A nanobody against a putative bacterial nickel-responsive regulator

Target, the putative nickel-responsive regulator: MSKLTRISISLEEDLQKQFDQVVEEEGYPTRSEAIKSLIRQRLVQREWIKGNLVAGAITMVFDHHVHEVANKLLSVQHDFVDVIVSTQHVHLDHHNCMETIIVKGKPRRIQRLVSELKSIKGLKHQSLVMTTTGKDIA

Starting nanobody, numbered sequentially along the chain: QVQLQESGGGLVQAGGSLRLSCVASGRISDEDDMVWFRQAPGKERKFVAAIRRDYTAYAESVKGRFTISRDNAKNTVHLQMNSLKPEDTAVYYCHSLNRRRGEKYWGKGTQVTVSS

Computed backbone of the complex, before any changes:
């Protein structure tokens, strides 16, 4: 863990009031913790733009009885075996499954997987959670 | 904990057929993906076919010529390869994915050579 340092910043009064409201509403214990969270969020964004190794989760909802969707999901996932760490498949009800794919790899490779999944007709919903392996975040 | 053993590779003339088998030691269920990949000399490993339950998927280059099947009682997956072409020449690897635990296993591969 890095040594702590102290810095001073100057903010416009109205901007500082807006920030303090966010700190309170989001439950941060201090301004410093809120600022650290913002910095880390920005660093994760940079990892997805310029980094070589990131992590994420892709979640999808679909009807598993529709064989065309199921077969295409199987094909696309194995085309990208290099970035898939694990998958989980859960039946939400008789006609709805949620599948989550944990990914780790190059950002552009993962984004291509997301794009190919989006092209599958019959998916009811898809989202990507962009995160980090943690290695380069203090 | 899972070992995969491929067999059935060999030398065959173009237009011929081969049947690859992959026997798993250890626990495999029909909820696991069983997959064939292939790697031609100097190229990246490429997806060929996959099976999970009764779902199947094939690479476009093998559709209609290759058929994947599974015998869960024997922990075995097969790849029937018909109308073989010289571009099918590669080392063929068996791969398994347990979706609940995220466990991946690879076989050591079996060579398939298709002569013109």
């Amino acid at each position: 863990m890095s040594k702590l340092t102290r810095i001073s910043i100057s903010l416009e009064e109205d901007l500082q009031k807006q920030f303090d409201q966010v700190v309170e509403e989001e439950g941060y214990p201090t301004r410093s913790e809120a600022i650290k969270s913002l910095i880390r969020q920005r660093l994760v964004q940079r990892e997805w733009i310029k980094g070589n190794l990131v992590a994420g989760a892709i979640t999808m909802v679909f009807d598993h009885h529709v064989h065309e969707v199921a077969n295409k999901l199987l094909s696309v996932q194995h085309d990208f075996v290099d970035v898939i760490v694990s998958t989980q498949h859960v039946h939400l009800d008789h006609h709805n499954c949620m599948e989550t794919i944990i990914v780790k790899g190059k950002p552009r490779r993962i984004q291509r997987l997301v794009s190919e999944l989006k092209s599958i007709k019959g998916l009811k919903h898809q989202s990507l959670v962009m995160t980090t392996t943690g290695k380069d975040i203090a | 904990q899972v070992q995969l053993q491929e067999s059935g590779g060999g030398l065959v003339q173009a237009g011929g057929s081969l049947r690859l088998s992959c026997v798993a030691s250890g626990r495999i269920s029909d909820e696991d993906d069983m997959v064939w990949f292939r790697q031609a000399p100097g190229k990246e490993r490429k997806f060929v076919a996959a099976i999970r339950r009764d779902y199947t998927a094939y690479a476009e280059s093998v559709k209609g010529r290759f058929t994947i099947s599974r015998d869960n009682a024997k922990n075995t997956v097969h790849l029937q390869m018909n109308s073989l072409k010289p571009e099918d020449t590669a080392v063929y690897y068996c791969h398994s994915l347990n979706r609940r635990r995220g466990e991946k296993y690879w076989g050591k591969g079996t060579q398939v050579t298709v002569s013109s």

All structures and outcomes described here were predicted by computation, and none was measured in an experiment.

Step 1. The swap D33H, in the binder's CDR1, brought a large predicted loss. D33 had hydrogen-bonded to and rested against H78 on a target helix, whereas the variant could not be placed reliably on the target. A compact carboxylate probably suited this histidine better than a second, bulkier imidazole ring did.

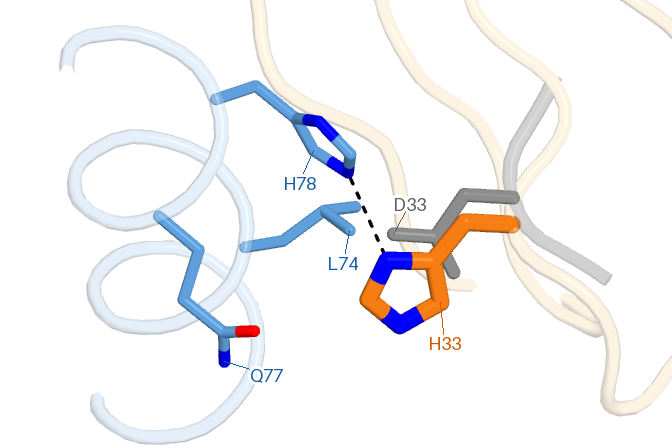
D33H beside target L74, Q77 and H78, with the old side chain gray, the new one orange and target residues blue. Only one of the repeated predictions is pictured each time, with dashes for its possible hydrogen bonds; only those that persist from model to model count as bonds in the text.

Step 2. V35Q, also in CDR1, gave a large predicted loss against the starting design. The binder's valine had packed against target H78, and with glutamine no dependable binding arrangement emerged. A longer, polar side chain may have fitted poorly where a short hydrocarbon had met the ring.

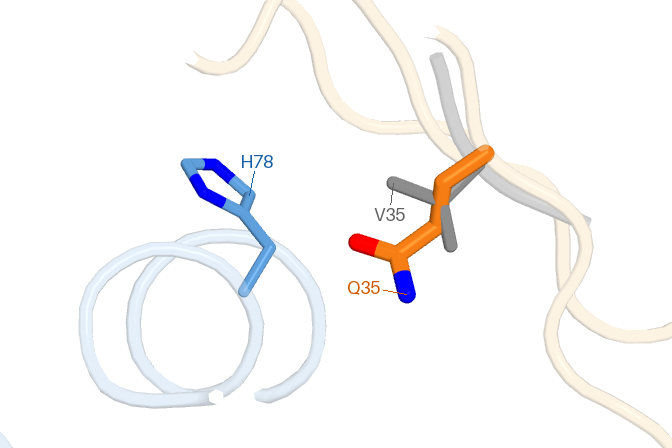
V35Q shown with target H78.

Step 3. R100S, in CDR3, left the prediction essentially unchanged. Arginine and serine alike only grazed target T87, which suggested that the long, charged side chain contributed little there. The starting design remained the running best.

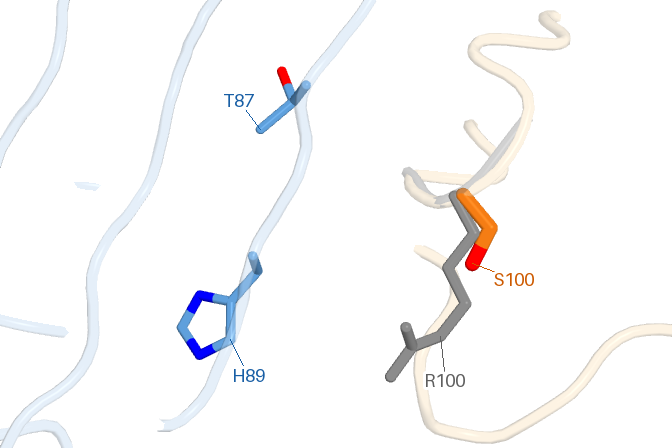
R100S near target T87 and H89.

Step 4. With L97Y, in CDR3, came a predicted gain. Leucine had only brushed target H78, but tyrosine packed against H78 and I84 and hydrogen-bonded to T87. Binder R99 also formed a backbone-to-backbone hydrogen bond with T87, while giving up its bond to target Q77. A ring tipped with a hydroxyl seemed well suited to spanning the target's helix and neighboring strand. This design became the running best.

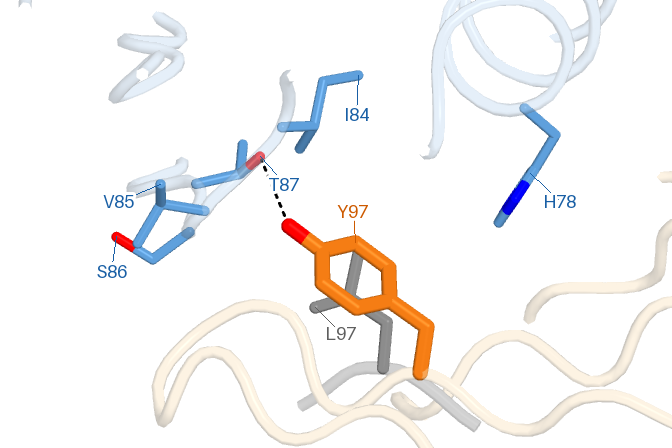
L97Y among target H78, I84, V85, S86 and T87.

Step 5. Y97I produced a large predicted loss. Isoleucine made only glancing contact with target H78 and V81, without the tyrosine's packing or its bond to T87, and binder F47 came away from target S75. New contacts from binder A50 to H78 and from binder R52 to Q77 did not compensate. Hydrophobicity alone appeared insufficient at this position, and Y97 stayed.

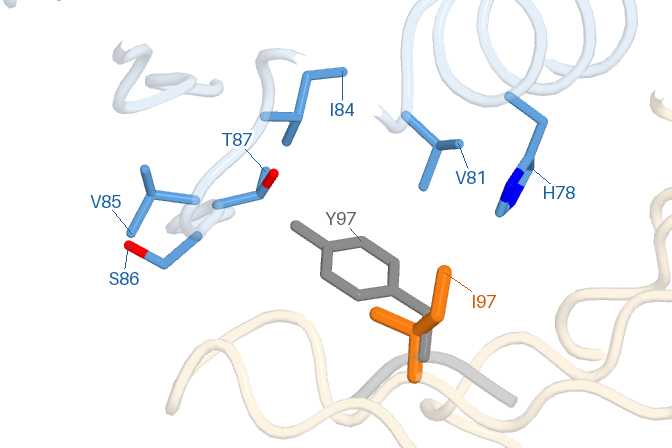
Y97I with target H78, V81, I84, V85, S86 and T87.

Step 6. The outcome of R99Y, in CDR3, was a predicted loss. Tyrosine kept the backbone hydrogen bond and packing with target T87, but could not reproduce the arginine's salt bridge to target E99. Binder Y97 also lost its packing on I84. The missing charge pair was a plausible cause, and the arginine was retained.

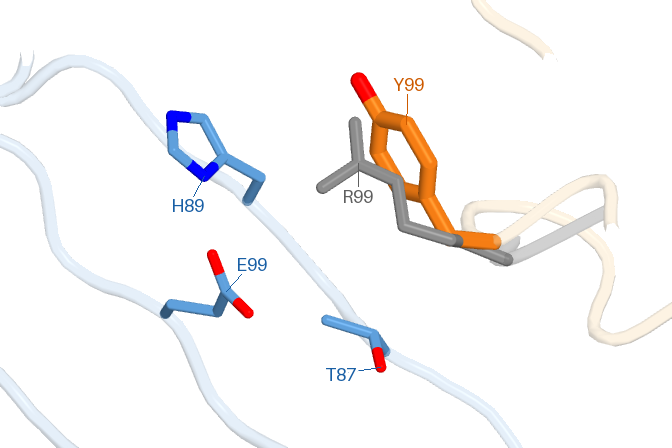
R99Y next to target T87, H89 and E99.

Step 7. A50S, in CDR2, led to a large predicted loss. The alanine's methyl group had lain against target L74, while the serine variant found no convincing position on the target. Although the added hydroxyl was small, it may have been costly to bury against a leucine.

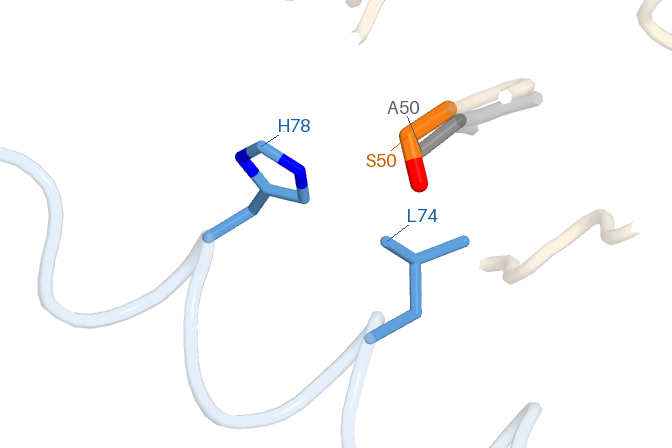
A50S alongside target L74 and H78.

Step 8. A57S, in CDR2, made no appreciable difference to the prediction. Serine preserved the alanine's packing on target L74 and S75, added packing on N71, and hydrogen-bonded to S75 and the N71 backbone. Binder Y97 gained a bond to the T87 backbone as well. The new bonds may merely have replaced bonds to water, and the swap was not carried forward.

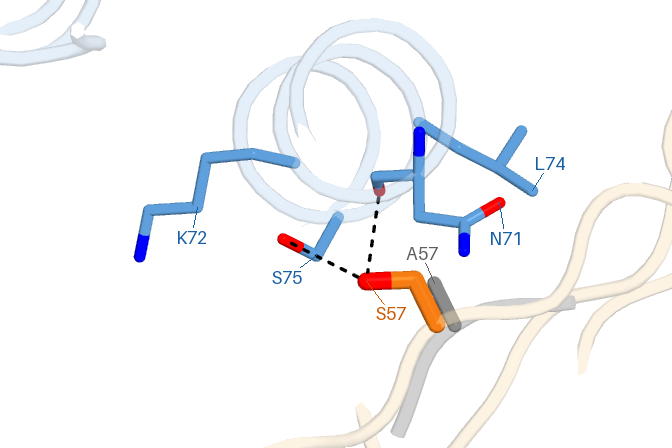
A57S with target N71, K72, L74 and S75.

Step 9. Y97D came out about level with the running best. Aspartate scarcely reached target H78 and lacked the tyrosine's contacts with I84 and T87. Elsewhere, binder R52 bonded to Q77, binder K104 exchanged the backbone of V81 for that of V85, and binder T56 lost its bond to N71. These contacts did not explain why aspartate was tolerated when isoleucine was not. Tyrosine was kept.

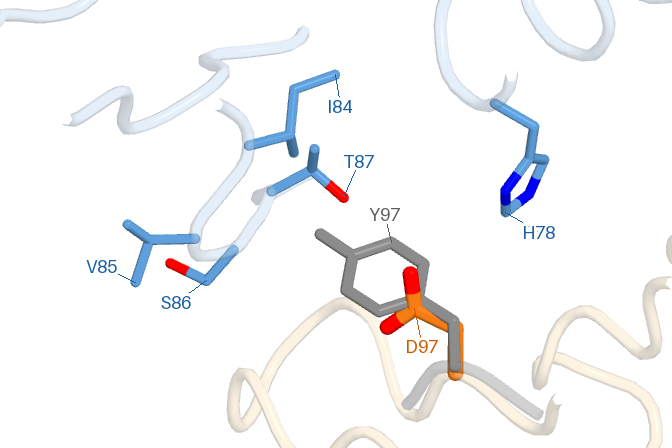
Y97D amid target H78, I84, V85, S86 and T87.

Step 10. The paired CDR2 swaps T56K+A57G yielded a predicted gain. K56 held the same backbone hydrogen bond to target N71 as the threonine had, and G57 only skimmed N71, L74 and S75, where alanine had packed on the latter two. Binder A50 now packed on H78, and Y97 bonded to the T87 backbone. Removing a methyl group may have let the binder settle differently on the helix, but neither swap was tested alone. Both entered the running best.

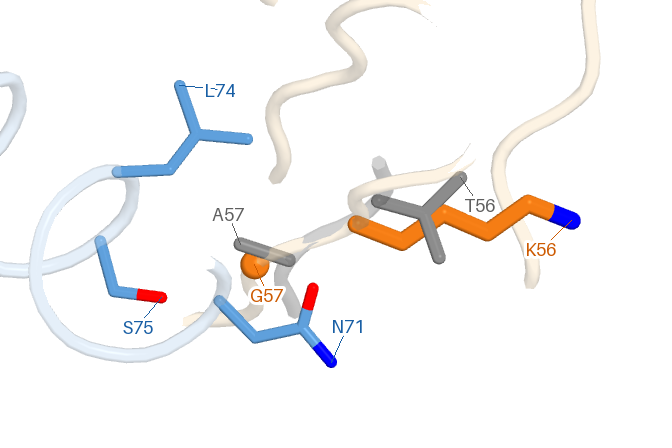
T56K+A57G beside target N71, L74 and S75.

Step 11. V35N registered a predicted loss. Asparagine packed on target H78 as valine had and added a hydrogen bond to it, while binder Y97 picked up packing on S86. The extra contacts thus gave no account of the decline. Together with the glutamine result, it suggested that a polar amide was less welcome here than a compact nonpolar group.

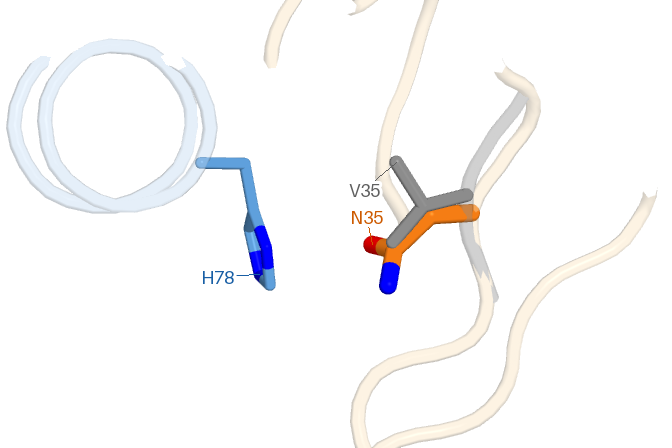
V35N shown with target H78.

Step 12. A large predicted loss followed G57L. Glycine had sat lightly against target N71, L74 and S75, and the leucine variant had no trustworthy modelled complex. Since alanine and serine had also been accommodated, the likeliest reading was that the helix left room only for a small residue.

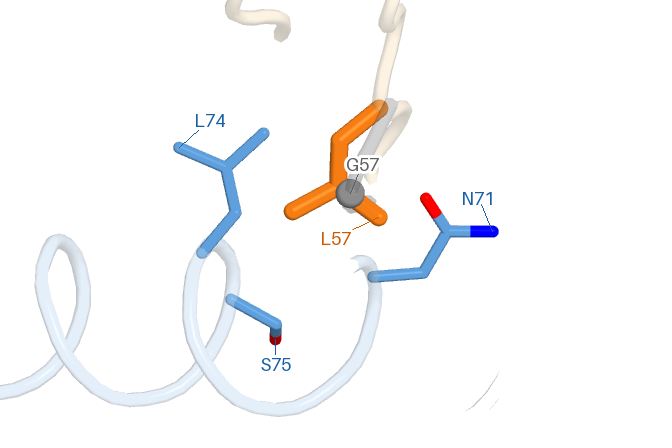
G57L near target N71, L74 and S75.

Step 13. R52H, in CDR2, returned a predicted gain. Histidine packed on target L74 just as arginine had, and the only added contact was binder Y97 packing on S86. A compact, mostly uncharged ring may have been a better neighbor for leucine than a long cation, though the contacts said little about why. H52 joined the running best.

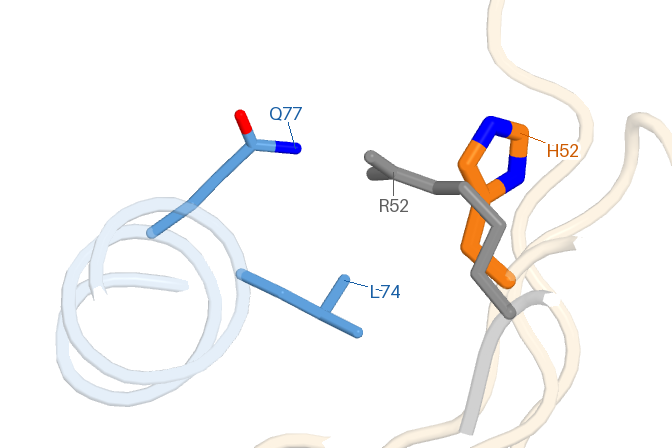
R52H next to target L74 and Q77.

Step 14. In CDR3, R100M+K104V resulted in a large predicted loss. Binder R100 had brushed target S86, T87 and Q88, and methionine brushed only T87. K104 had hydrogen-bonded to the backbone of V81 and I84, whereas valine, short and without a side-chain donor, made no lasting contact. The earlier tolerance of R100S pointed toward the lysine as the costlier removal, but this pair could not separate the two.

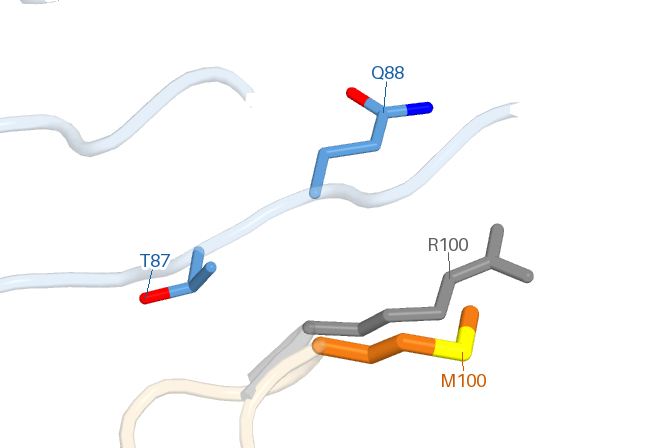
R100M with target T87 and Q88.

Step 15. R99Y, now made on the updated running best, showed a large predicted loss. The tyrosine packed on target T87 and H89, but both the salt bridge to target E99 and the backbone bond to T87 were gone. Binder Y97 lost a hydrogen bond to T87 too. The disturbance along the strand may explain why the swap cost more in this setting.

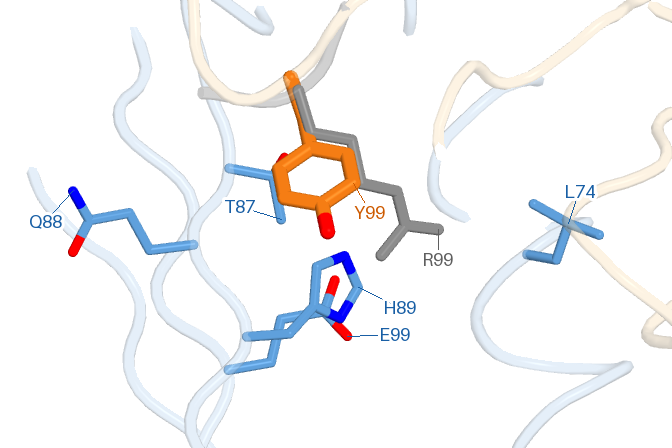
R99Y among target L74, T87, Q88, H89 and E99.

Step 16. For R99L the result was a large predicted loss. Leucine preserved the backbone bond and packing with target T87, leaving the salt bridge to target E99 as the only contact lost. Every replacement tried for this arginine had removed that bridge and fared worse, which argued that the positive charge mattered.

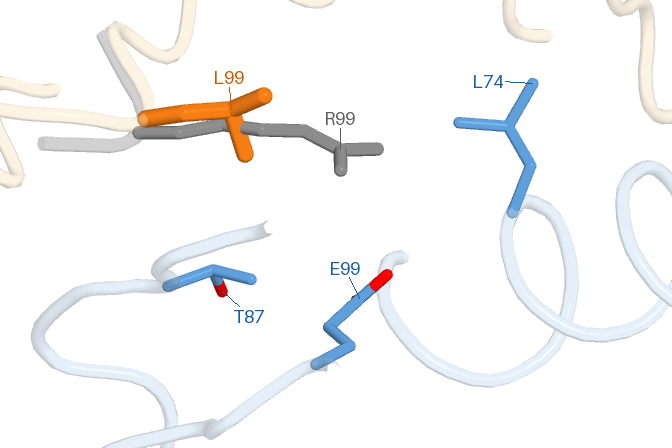
R99L beside target L74, T87 and E99.

Step 17. G57R+G102T, in CDR2 and CDR3 respectively, incurred a large predicted loss. Binder G57 had lain lightly against the target helix and G102 against strand residues V85 and S86; with both enlarged, no reliable complex was obtained. Crowding at position 57 would agree with the leucine result, but the threonine's share remained unknown.

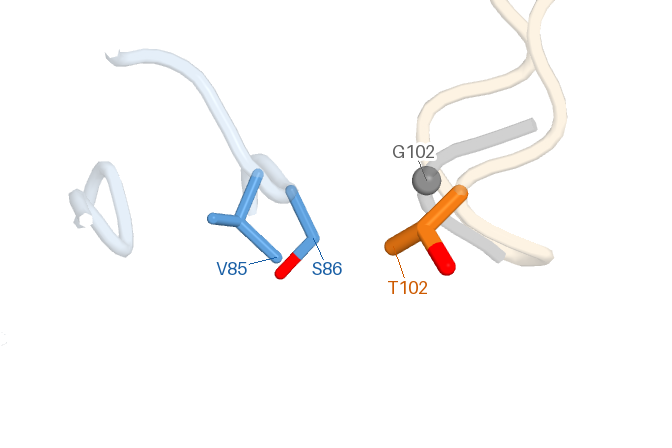
G102T overlaid on the earlier design's pose, with target V85 and S86.

Step 18. The reversion Y97L caused a large predicted loss. By then the tyrosine packed on target H78, I84, S86 and T87, and hydrogen-bonded to T87 and to the backbone of S86 and T87. Leucine made only faint contact with H78 and I84. Like isoleucine, it probably lacked the reach and polarity to engage the strand.

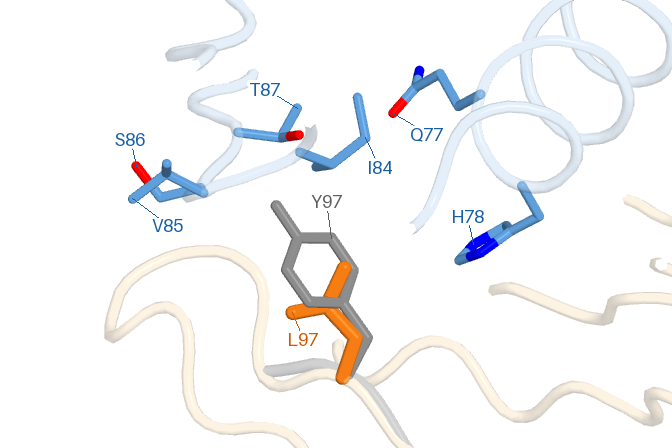
Y97L with target Q77, H78, I84, V85, S86 and T87.

The best design overall was that of step 13, which carried R52H+T56K+A57G+L97Y. It showed a large predicted gain over the start, and its interface was modelled with confidence.

Final nanobody: QVQLQESGGGLVQAGGSLRLSCVASGRISDEDDMVWFRQAPGKERKFVAAIHRDYKGYAESVKGRFTISRDNAKNTVHLQMNSLKPEDTAVYYCHSYNRRRGEKYWGKGTQVTVSS

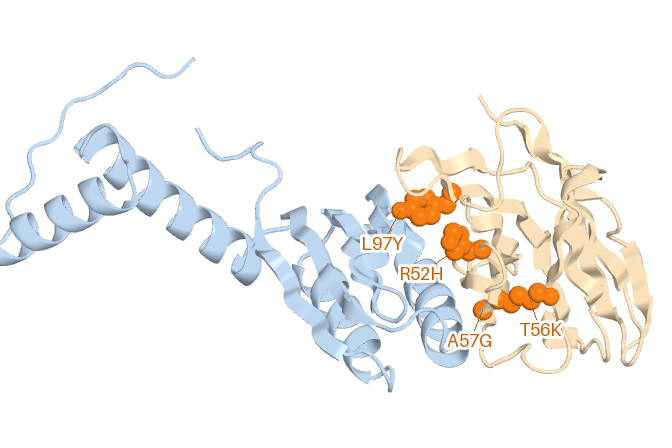
The whole final complex, with the target pale blue, the binder pale orange and side chains that differ from the start as orange spheres.

Along the target helix, the predictions favored a close fit of mostly compact residues. Target H78 called for the carboxylate of binder D33 and nonpolar side chains at V35 and A50, with the framework rings F37 and F47 packing alongside. Target L74 was met by A50 and by H52, which was preferred to arginine. Position 57 needed to stay small, with glycine adopted together with K56. Binder Y55 covered target H67 and A70 and bonded to the H64 backbone, while the backbones of binder K56 and Y58 bonded to N71 and S75, though the value of these contacts was not tested directly.

Toward the target strand, the predictions favored long side chains with polar ends: Y97 to link H78 with S86 and T87, R99 to pair with target E99, and probably K104 to reach the backbone of V81 and I84. Position 100 tolerated serine and position 97, unexpectedly, aspartate. The choices to avoid were histidine at 33, polar groups at 35 or 50, bulk at 57, leucine or isoleucine at 97, and an uncharged residue at 99.